Editing a minibinder against a YlbF family regulator

Our target is a YlbF family regulator from Eubacteriales, with this sequence: MIEEKIWQCVESLKEEDCYQDYLEASHALEQHAELLYEYKHQKEKYLEMKAYEKYQDLSSLRQQVLSLGKEVEALTDYQRYHQAKNALDVRLQALSDLIFDGLVQTNGGGNCAGHCGEI

We start from this 77-residue minibinder: SSEAERKRLVLRELGALIAALVGDPELLAEVEREVESDDEEEVERAERRLRATFRAFLRSSEGLERFFEIVDRRRGQ

The predicted pose of the binder on its target:
Amino acid sequence: MIEEKIWQCVESLKEEDCYQDYLEASHALEQHAELLYEYKHQKEKYLEMKAYEKYQDLSSLRQQVLSLGKEVEALTDYQRYHQAKNALDVRLQALSDLIFDGLVQTNGGGNCAGHCGEI
Amino acid sequence: SSEAERKRLVLRELGALIAALVGDPELLAEVEREVESDDEEEVERAERRLRATFRAFLRSSEGLERFFEIVDRRRGQ
């Protein structure tokens, strides 16, 4: 079954450093939850209101978003999270490609269970 | 051919899985319609849609966490 092959690949992926690094970095970010929420909230507000920039002065909001962004990007925990997420994303995109190219293209003869880490 | 039938079966199974992951039953209905078409371009469109949907789901932090949680729950059953 296709689901069984996917589960085997996921179990193998969960044993890799990129997944463990992602979990650790995600947990570390919890101590910064208020800053991250404020940044996300103000950024979404700015982007929503930007459609009316011609009508309103958004310079104060823009500067607040920039300042919050600089604070977030300076966090070592955020930098580690971003690096871990990017590495995991690369592995997950490779998994997606293996599923579609390996299972759809080949007669299911591809074996990803023992080699998902080598994608 | 049997290869074309196999591709359609695989895409239907992936469609069911991915639609459940993202919570979009309309996606499944569209995929089922496309993979039953005699037109191979329709089948390829279904594949592209599922691939794009799955990639986007996995790139989100919420989708990523839900993916691992759901897979673990279904396997543990």
């Amino acid at each position: 079954m296709i689901e069984e092959k996917i589960w085997q690949c996921v179990e193998s992926l969960k044993e890799e450093d990129c997944y463990q690094d992602y979990l650790e970095a995600s947990h570390a970010l919890e101590q910064h939850a208020e800053l991250l929420y404020e940044y996300k909230h103000q950024k979404e507000k700015y982007l929503e209101m930007k459609a009316y920039e011609k009508y309103q002065d958004l310079s104060s909001l823009r500067q607040q978003v920039l300042s919050l962004g600089k604070e977030v990007e300076a966090l070592t925990d955020y930098q580690r999270y971003h690096q871990a997420k990017n590495a995991l994303d690369v592995r997950l995109q490779a998994l997606s490609d293996l599923i579609f190219d390996g299972l759809v293209q080949t007669n299911g003869g591809g074996n990803c269970a023992g080699h998902c880490g080598e994608i | 051919s049997s290869e074309a039938e196999r591709k359609r079966l695989v895409l239907r199974e992936l469609g069911a899985l991915i639609a459940a992951l993202v919570g979009d039953p309309e996606l499944l209905a569209e995929v089922e319609r496309e993979v039953e078409s005699d037109d191979e371009e329709e089948v390829e469109r279904a594949e592209r849609r599922l691939r794009a949907t799955f990639r986007a789901f996995l790139r989100s932090s919420e989708g990523l966490e839900r993916f691992f949680e759901i897979v673990d729950r279904r396997r543990g059953q």

Every structure and binding outcome here comes from computer prediction, and none has been measured.

The first trial makes three binder edits, R6Q, V10T and F54H, and together they are predicted to impair binding severely. Originally, in binder helix 1, R6 hydrogen-bonds to the backbone of target L103 and T106, and V10 rests against target I2 and L103. F54, in helix 3, covers target S96 and F100. The variant cannot be placed reliably, perhaps because two nonpolar contacts turn more polar. The starting design remains the running best.

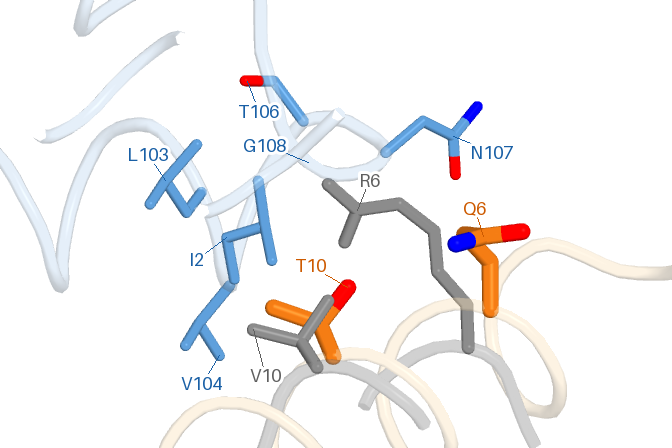
V10T and R6Q, with old side chains gray, new ones orange, and target residues, including I2, L103 and T106, blue. Dashes in these pictures mark polar contacts in a single prediction; some don't hold up in repeat predictions, and the text doesn't count them.

Next come L50V, R55L and D72W, and the modelled interaction gets much weaker. Before the edits, L50 touches target F100, R55 engages target Q93 and D97, and D72, in helix 4, forms a salt bridge with target K14. Removing the charges behind those salt bridges may matter, but the new complex is too uncertain to tell.

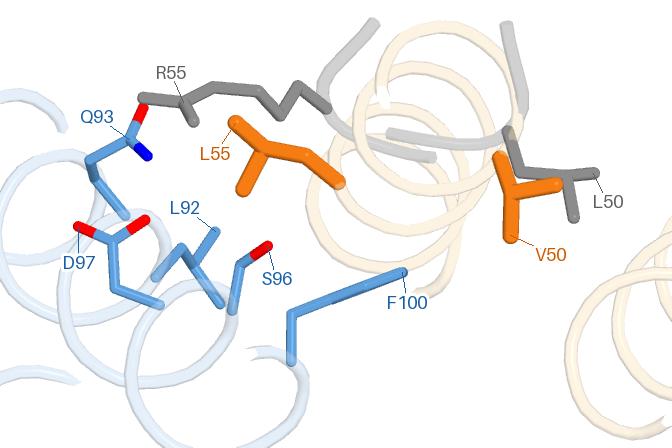
R55L and L50V beside target Q93, D97 and F100.

What about K7A alone? It is computed to be highly unfavorable. The lysine lies against target V104, which alanine hardly reaches, and binder I18 also loses target F100. These small changes do not fully explain so large an effect.

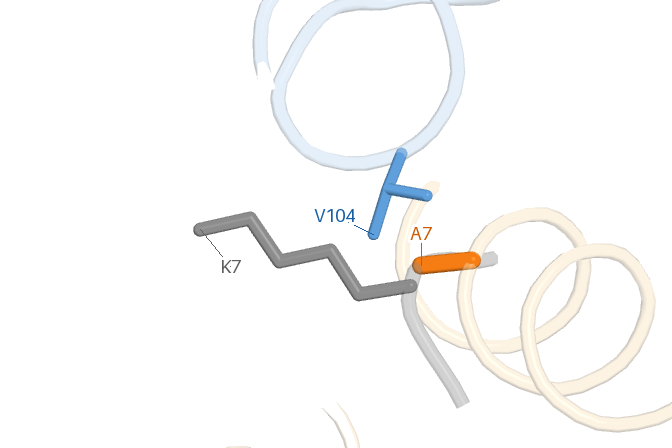
K7A beside target V104.

Combining E65A, V71I and R74Y in helix 4 gives a far poorer predicted binder. In the running best, E65 only grazes target Y22, V71 sits against target W7 and V10, and R74 leans on that tryptophan while pairing with target E3. Tyrosine cannot keep that salt bridge, though without a trustworthy structure we cannot assign blame.

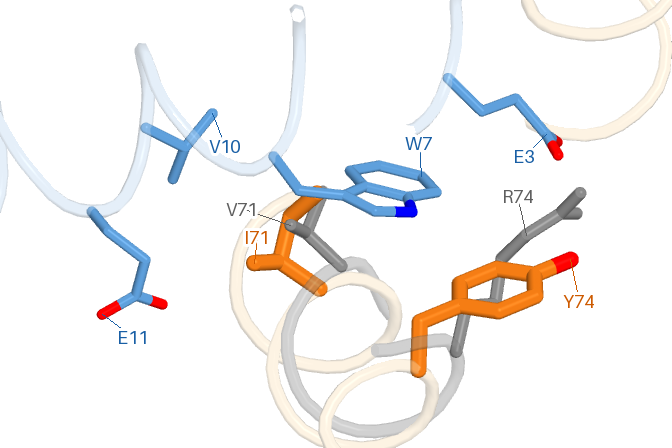
V71I and R74Y near target E3, W7 and V10.

Now take F54I, which is predicted to weaken binding. Phenylalanine lies across target S96 and F100, whereas isoleucine scarcely meets either. Contacts shift elsewhere too, with binder L64 losing target L92 and binder F68 losing target V10. The flat ring probably covers this patch better than a shorter, branched side chain.

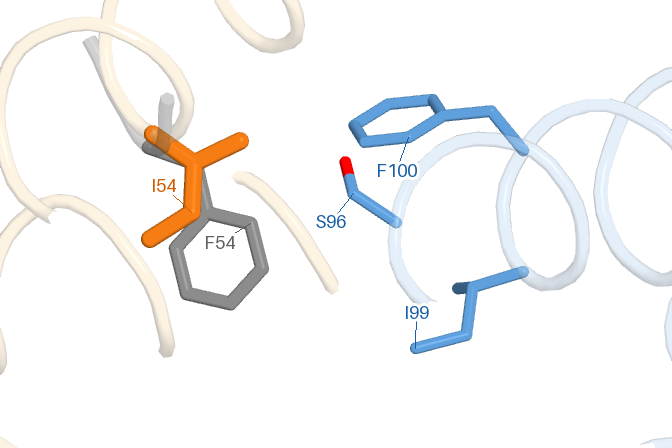
F54I with target S96, I99 and F100.

With R6W, the modelled interaction gets far weaker. Arginine donates hydrogen bonds to the target backbone at L103 and T106, while the tryptophan variant finds no dependable placement. This suggests that a flexible, positive side chain suits the spot better than a bulky ring.

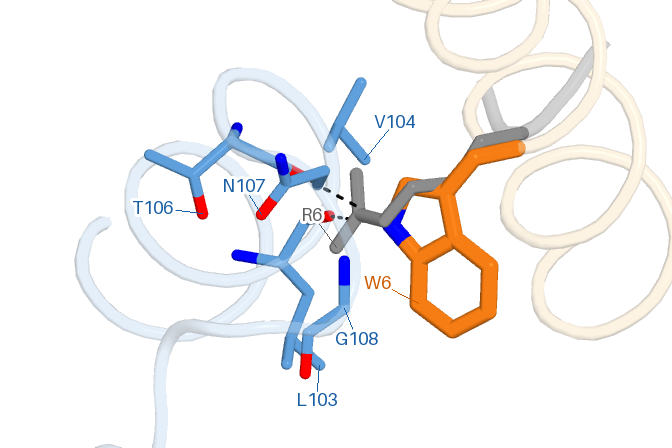
R6W near target L103, T106 and N107.

L17E, also in helix 1, leaves predicted binding essentially unchanged. Leucine touches target E3, while glutamate has no lasting partner, and a few nonpolar contacts elsewhere drop away. The leucine's contact therefore seems dispensable, but with nothing gained we keep L17.

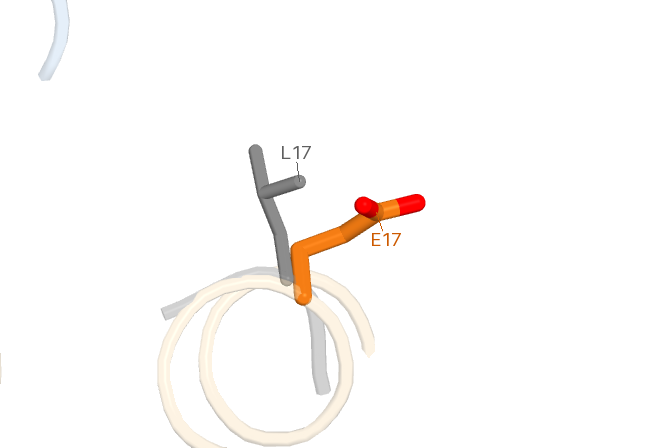
L17E, with the old binder laid onto the new pose and no target residue near enough to draw.

The next trial joins R6Y, L17A and F54Y, and is computed to be strongly unfavorable. It replaces the arginine that bonds to the target backbone, shortens the leucine beside target E3, and adds a hydroxyl to the ring facing target F100. No reliable complex emerges, so their separate effects are unknown.

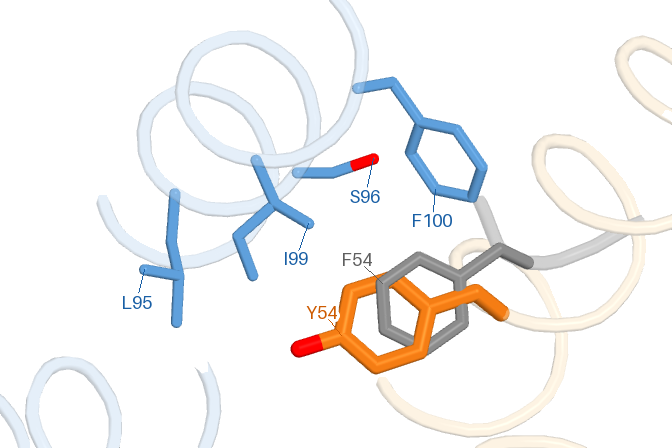
F54Y among target L95, S96, I99 and F100.

R55E reverses a charge in helix 3, and it is predicted to improve binding. Arginine hydrogen-bonds to target Q93 and forms a salt bridge with target D97. Glutamate bonds to both Q93 and S96 of the target, and binder F67 gains contact with target L95. Plausibly, this fit outweighs the cost of placing a negative charge near D97. R55E enters the running best.

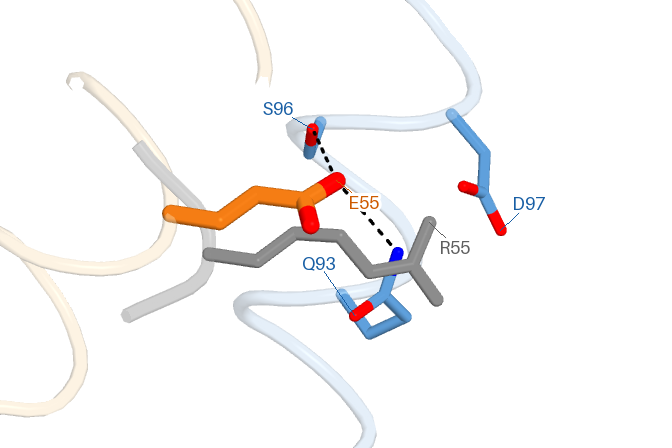
R55E with target Q93, S96 and D97.

On that background we try R51E, L58K and R75K, which are predicted to weaken binding greatly. R51 pairs with target D97 and D101 and lies along target F100, L58 meets target L92, and R75 pairs with target E11. The new arrangement is uncertain, but an acid facing acids and a charge facing leucine are both likely liabilities.

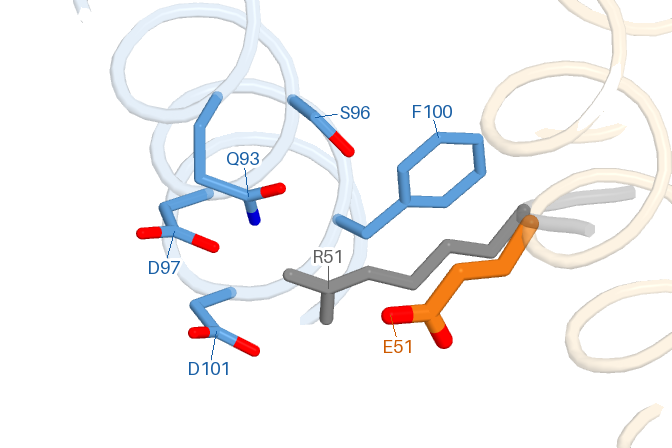
R51E near target D97, F100 and D101.

K7R, L50Q and R51K together make a poorer predicted binder. Locally, much survives: R7 still touches target V104, Q50 still meets target F100, and K51 keeps the salt bridges. However, position 7 loses a hydrogen bond to target Q105, and binder E47 now lies near the like charge of target D101. Either could contribute, as could polar glutamine against an aromatic ring.

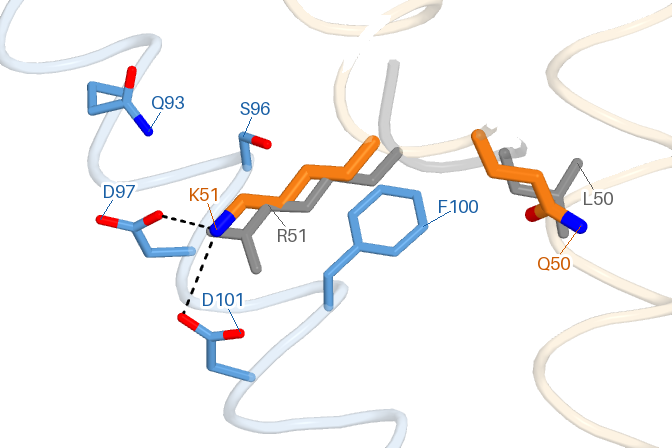
R51K and L50Q beside target S96, D97, F100 and D101.

In helix 1, the set E3Y, L11F and E13P is predicted to impair binding heavily. Beforehand, binder E3 skims target Q105 and T106, L11 touches target V104, and E13 rests on target I2. Proline may disrupt the helix, although the variant's placement is too doubtful to show what happens.

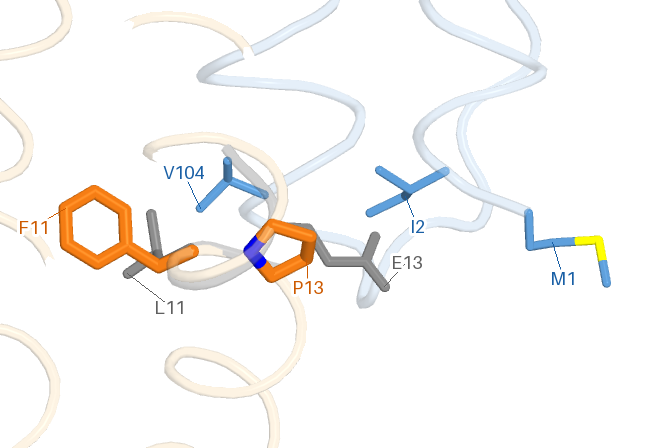
E13P and L11F near target M1, I2 and V104.

When we combine K7R, V10A and L58I, the modelled interaction gets stronger. R7 only brushes target V104 and Q105, which lysine engaged. Position 10 trades target V104 for N107, and isoleucine preserves the nonpolar contact with target L92. Meanwhile, binder F67 gains target I6 and binder R75 gains target W7, so the benefit may come from better seating of helix 4. All three edits join the running best.

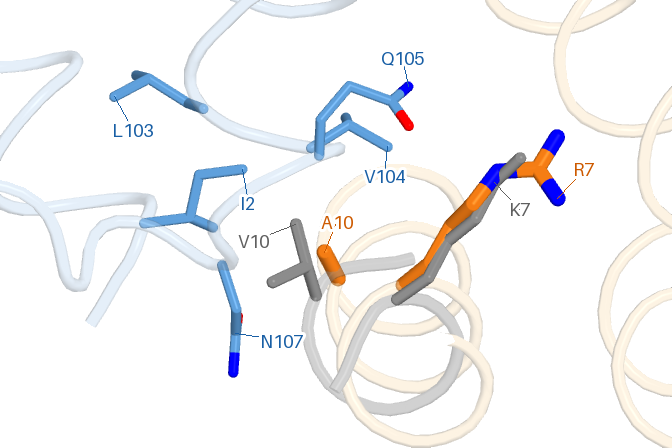
V10A and K7R with target V104, Q105 and N107.

L9Q, S61I and F67S are computed to be very unfavorable as a group. L9 and S61 sit at the margins, near target N107 and Y22 respectively, whereas F67 nestles among target I6, V10 and L95. No convincing complex is found, and losing that ring is the likeliest cause.

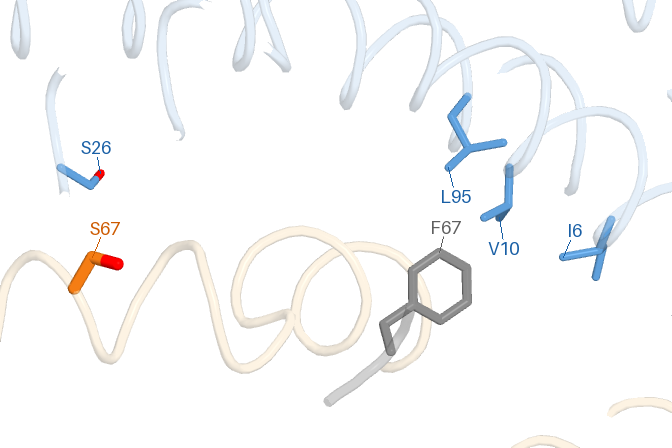
F67S, laid onto the earlier design's pose, with target I6, V10 and L95.

Another combination, L9T, E13D and F67E, yields a much poorer predicted binder. It alters the marginal position 9, shortens the side chain on target I2, and offers a charge to the nonpolar patch under binder F67. Again the placement is unreliable, and again position 67 is a suspect, though it is not isolated.

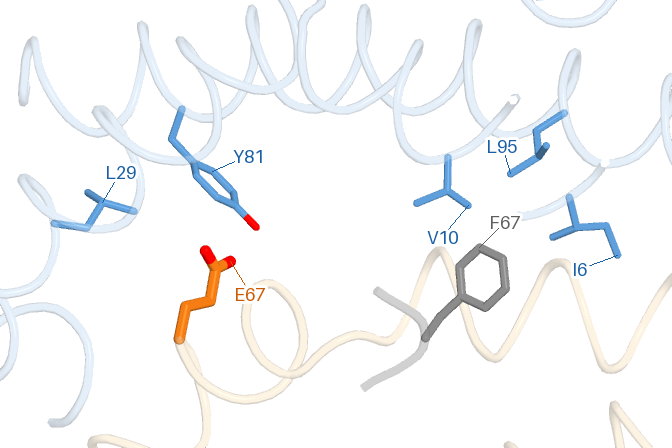
F67E, superimposed on the earlier design's pose, near target I6, V10, Y81 and L95.

Consider R7K, F54L and F68M: they are predicted to weaken binding sharply. The first restores the original lysine. The others remove the rings lying against target S96, I99 and F100 and against target V10, K14 and Y19. The variant has no well-defined position, hinting that nonpolar character alone cannot replace aromatic shape.

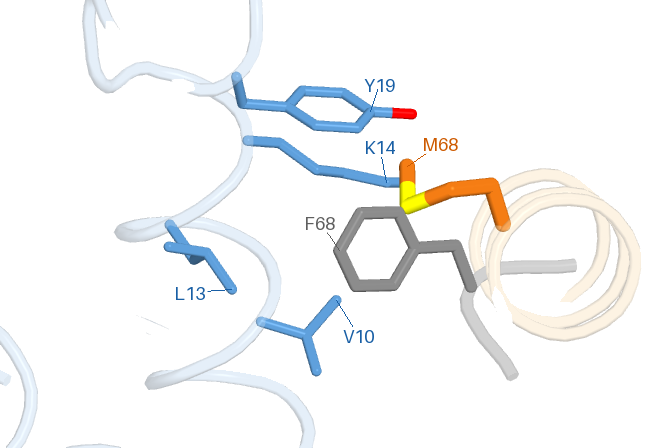
F68M, overlaid on the earlier design's pose, with target V10, L13, K14 and Y19.

F57A, S61G and D72E together are predicted to strengthen binding. Position 57 has no steady target partner before or after, and position 61 still just grazes target Y22. E72 gives up the salt bridge to target K14 and hydrogen-bonds to target W7, while staying near the like charge of target E11. Binder E65 also gains a hydrogen bond to target Y19. The new bonds may explain the gain, but we cannot credit a single edit, and all three are kept.

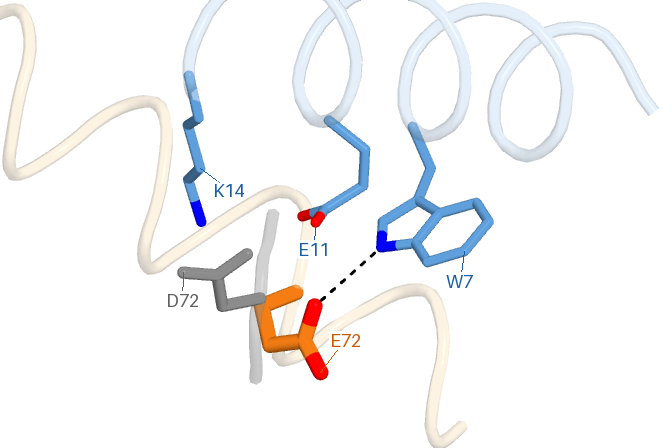
D72E beside target W7, E11 and K14.

That design is the overall best, a far better predicted binder than the start. It carries K7R, V10A, R55E, F57A, L58I, S61G and D72E.

Here is its sequence: SSEAERRRLALRELGALIAALVGDPELLAEVEREVESDDEEEVERAERRLRATFEAAIRSGEGLERFFEIVERRRGQ

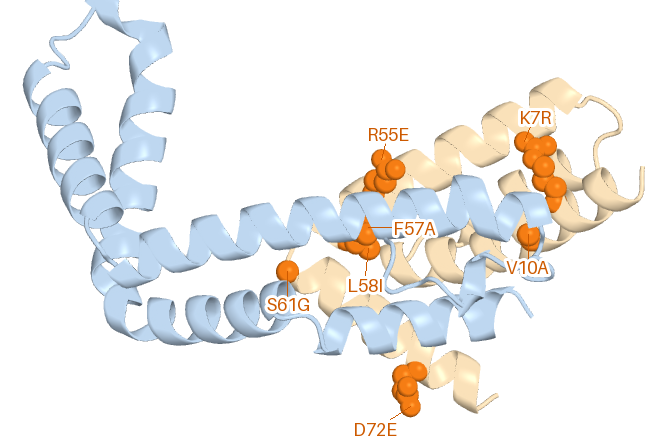
The whole final complex, with the target pale blue, the binder pale orange, and side chains that differ from the start as orange spheres.

So what does this target want? The predictions favor a nonpolar core built on aromatic binder residues: F54 against target S96, I99 and F100, F67 against target I6 and V10, and F68 against target V10, L13, K14 and Y19. Aliphatic side chains at binder positions 14, 50, 58, 64 and 71 fill in around them. Of the rings, only F54 is tested alone.

Around that core, they favor a positive binder R51 facing target D97 and D101, and binder R74 facing target E3. They also favor hydrogen-bonding glutamates at binder position 55, toward target Q93 and S96, and, less certainly, at 72, toward target W7. In helix 1, they support keeping arginine at 6 and a long, positive side chain at 7, while alanine is accepted at 10.

The single edits argue against tryptophan at binder position 6, alanine at 7 and isoleucine at 54. More tentatively, the grouped predictions favor avoiding proline within helix 1, an acid at 51, and polar or charged side chains at 50, 58 and 67.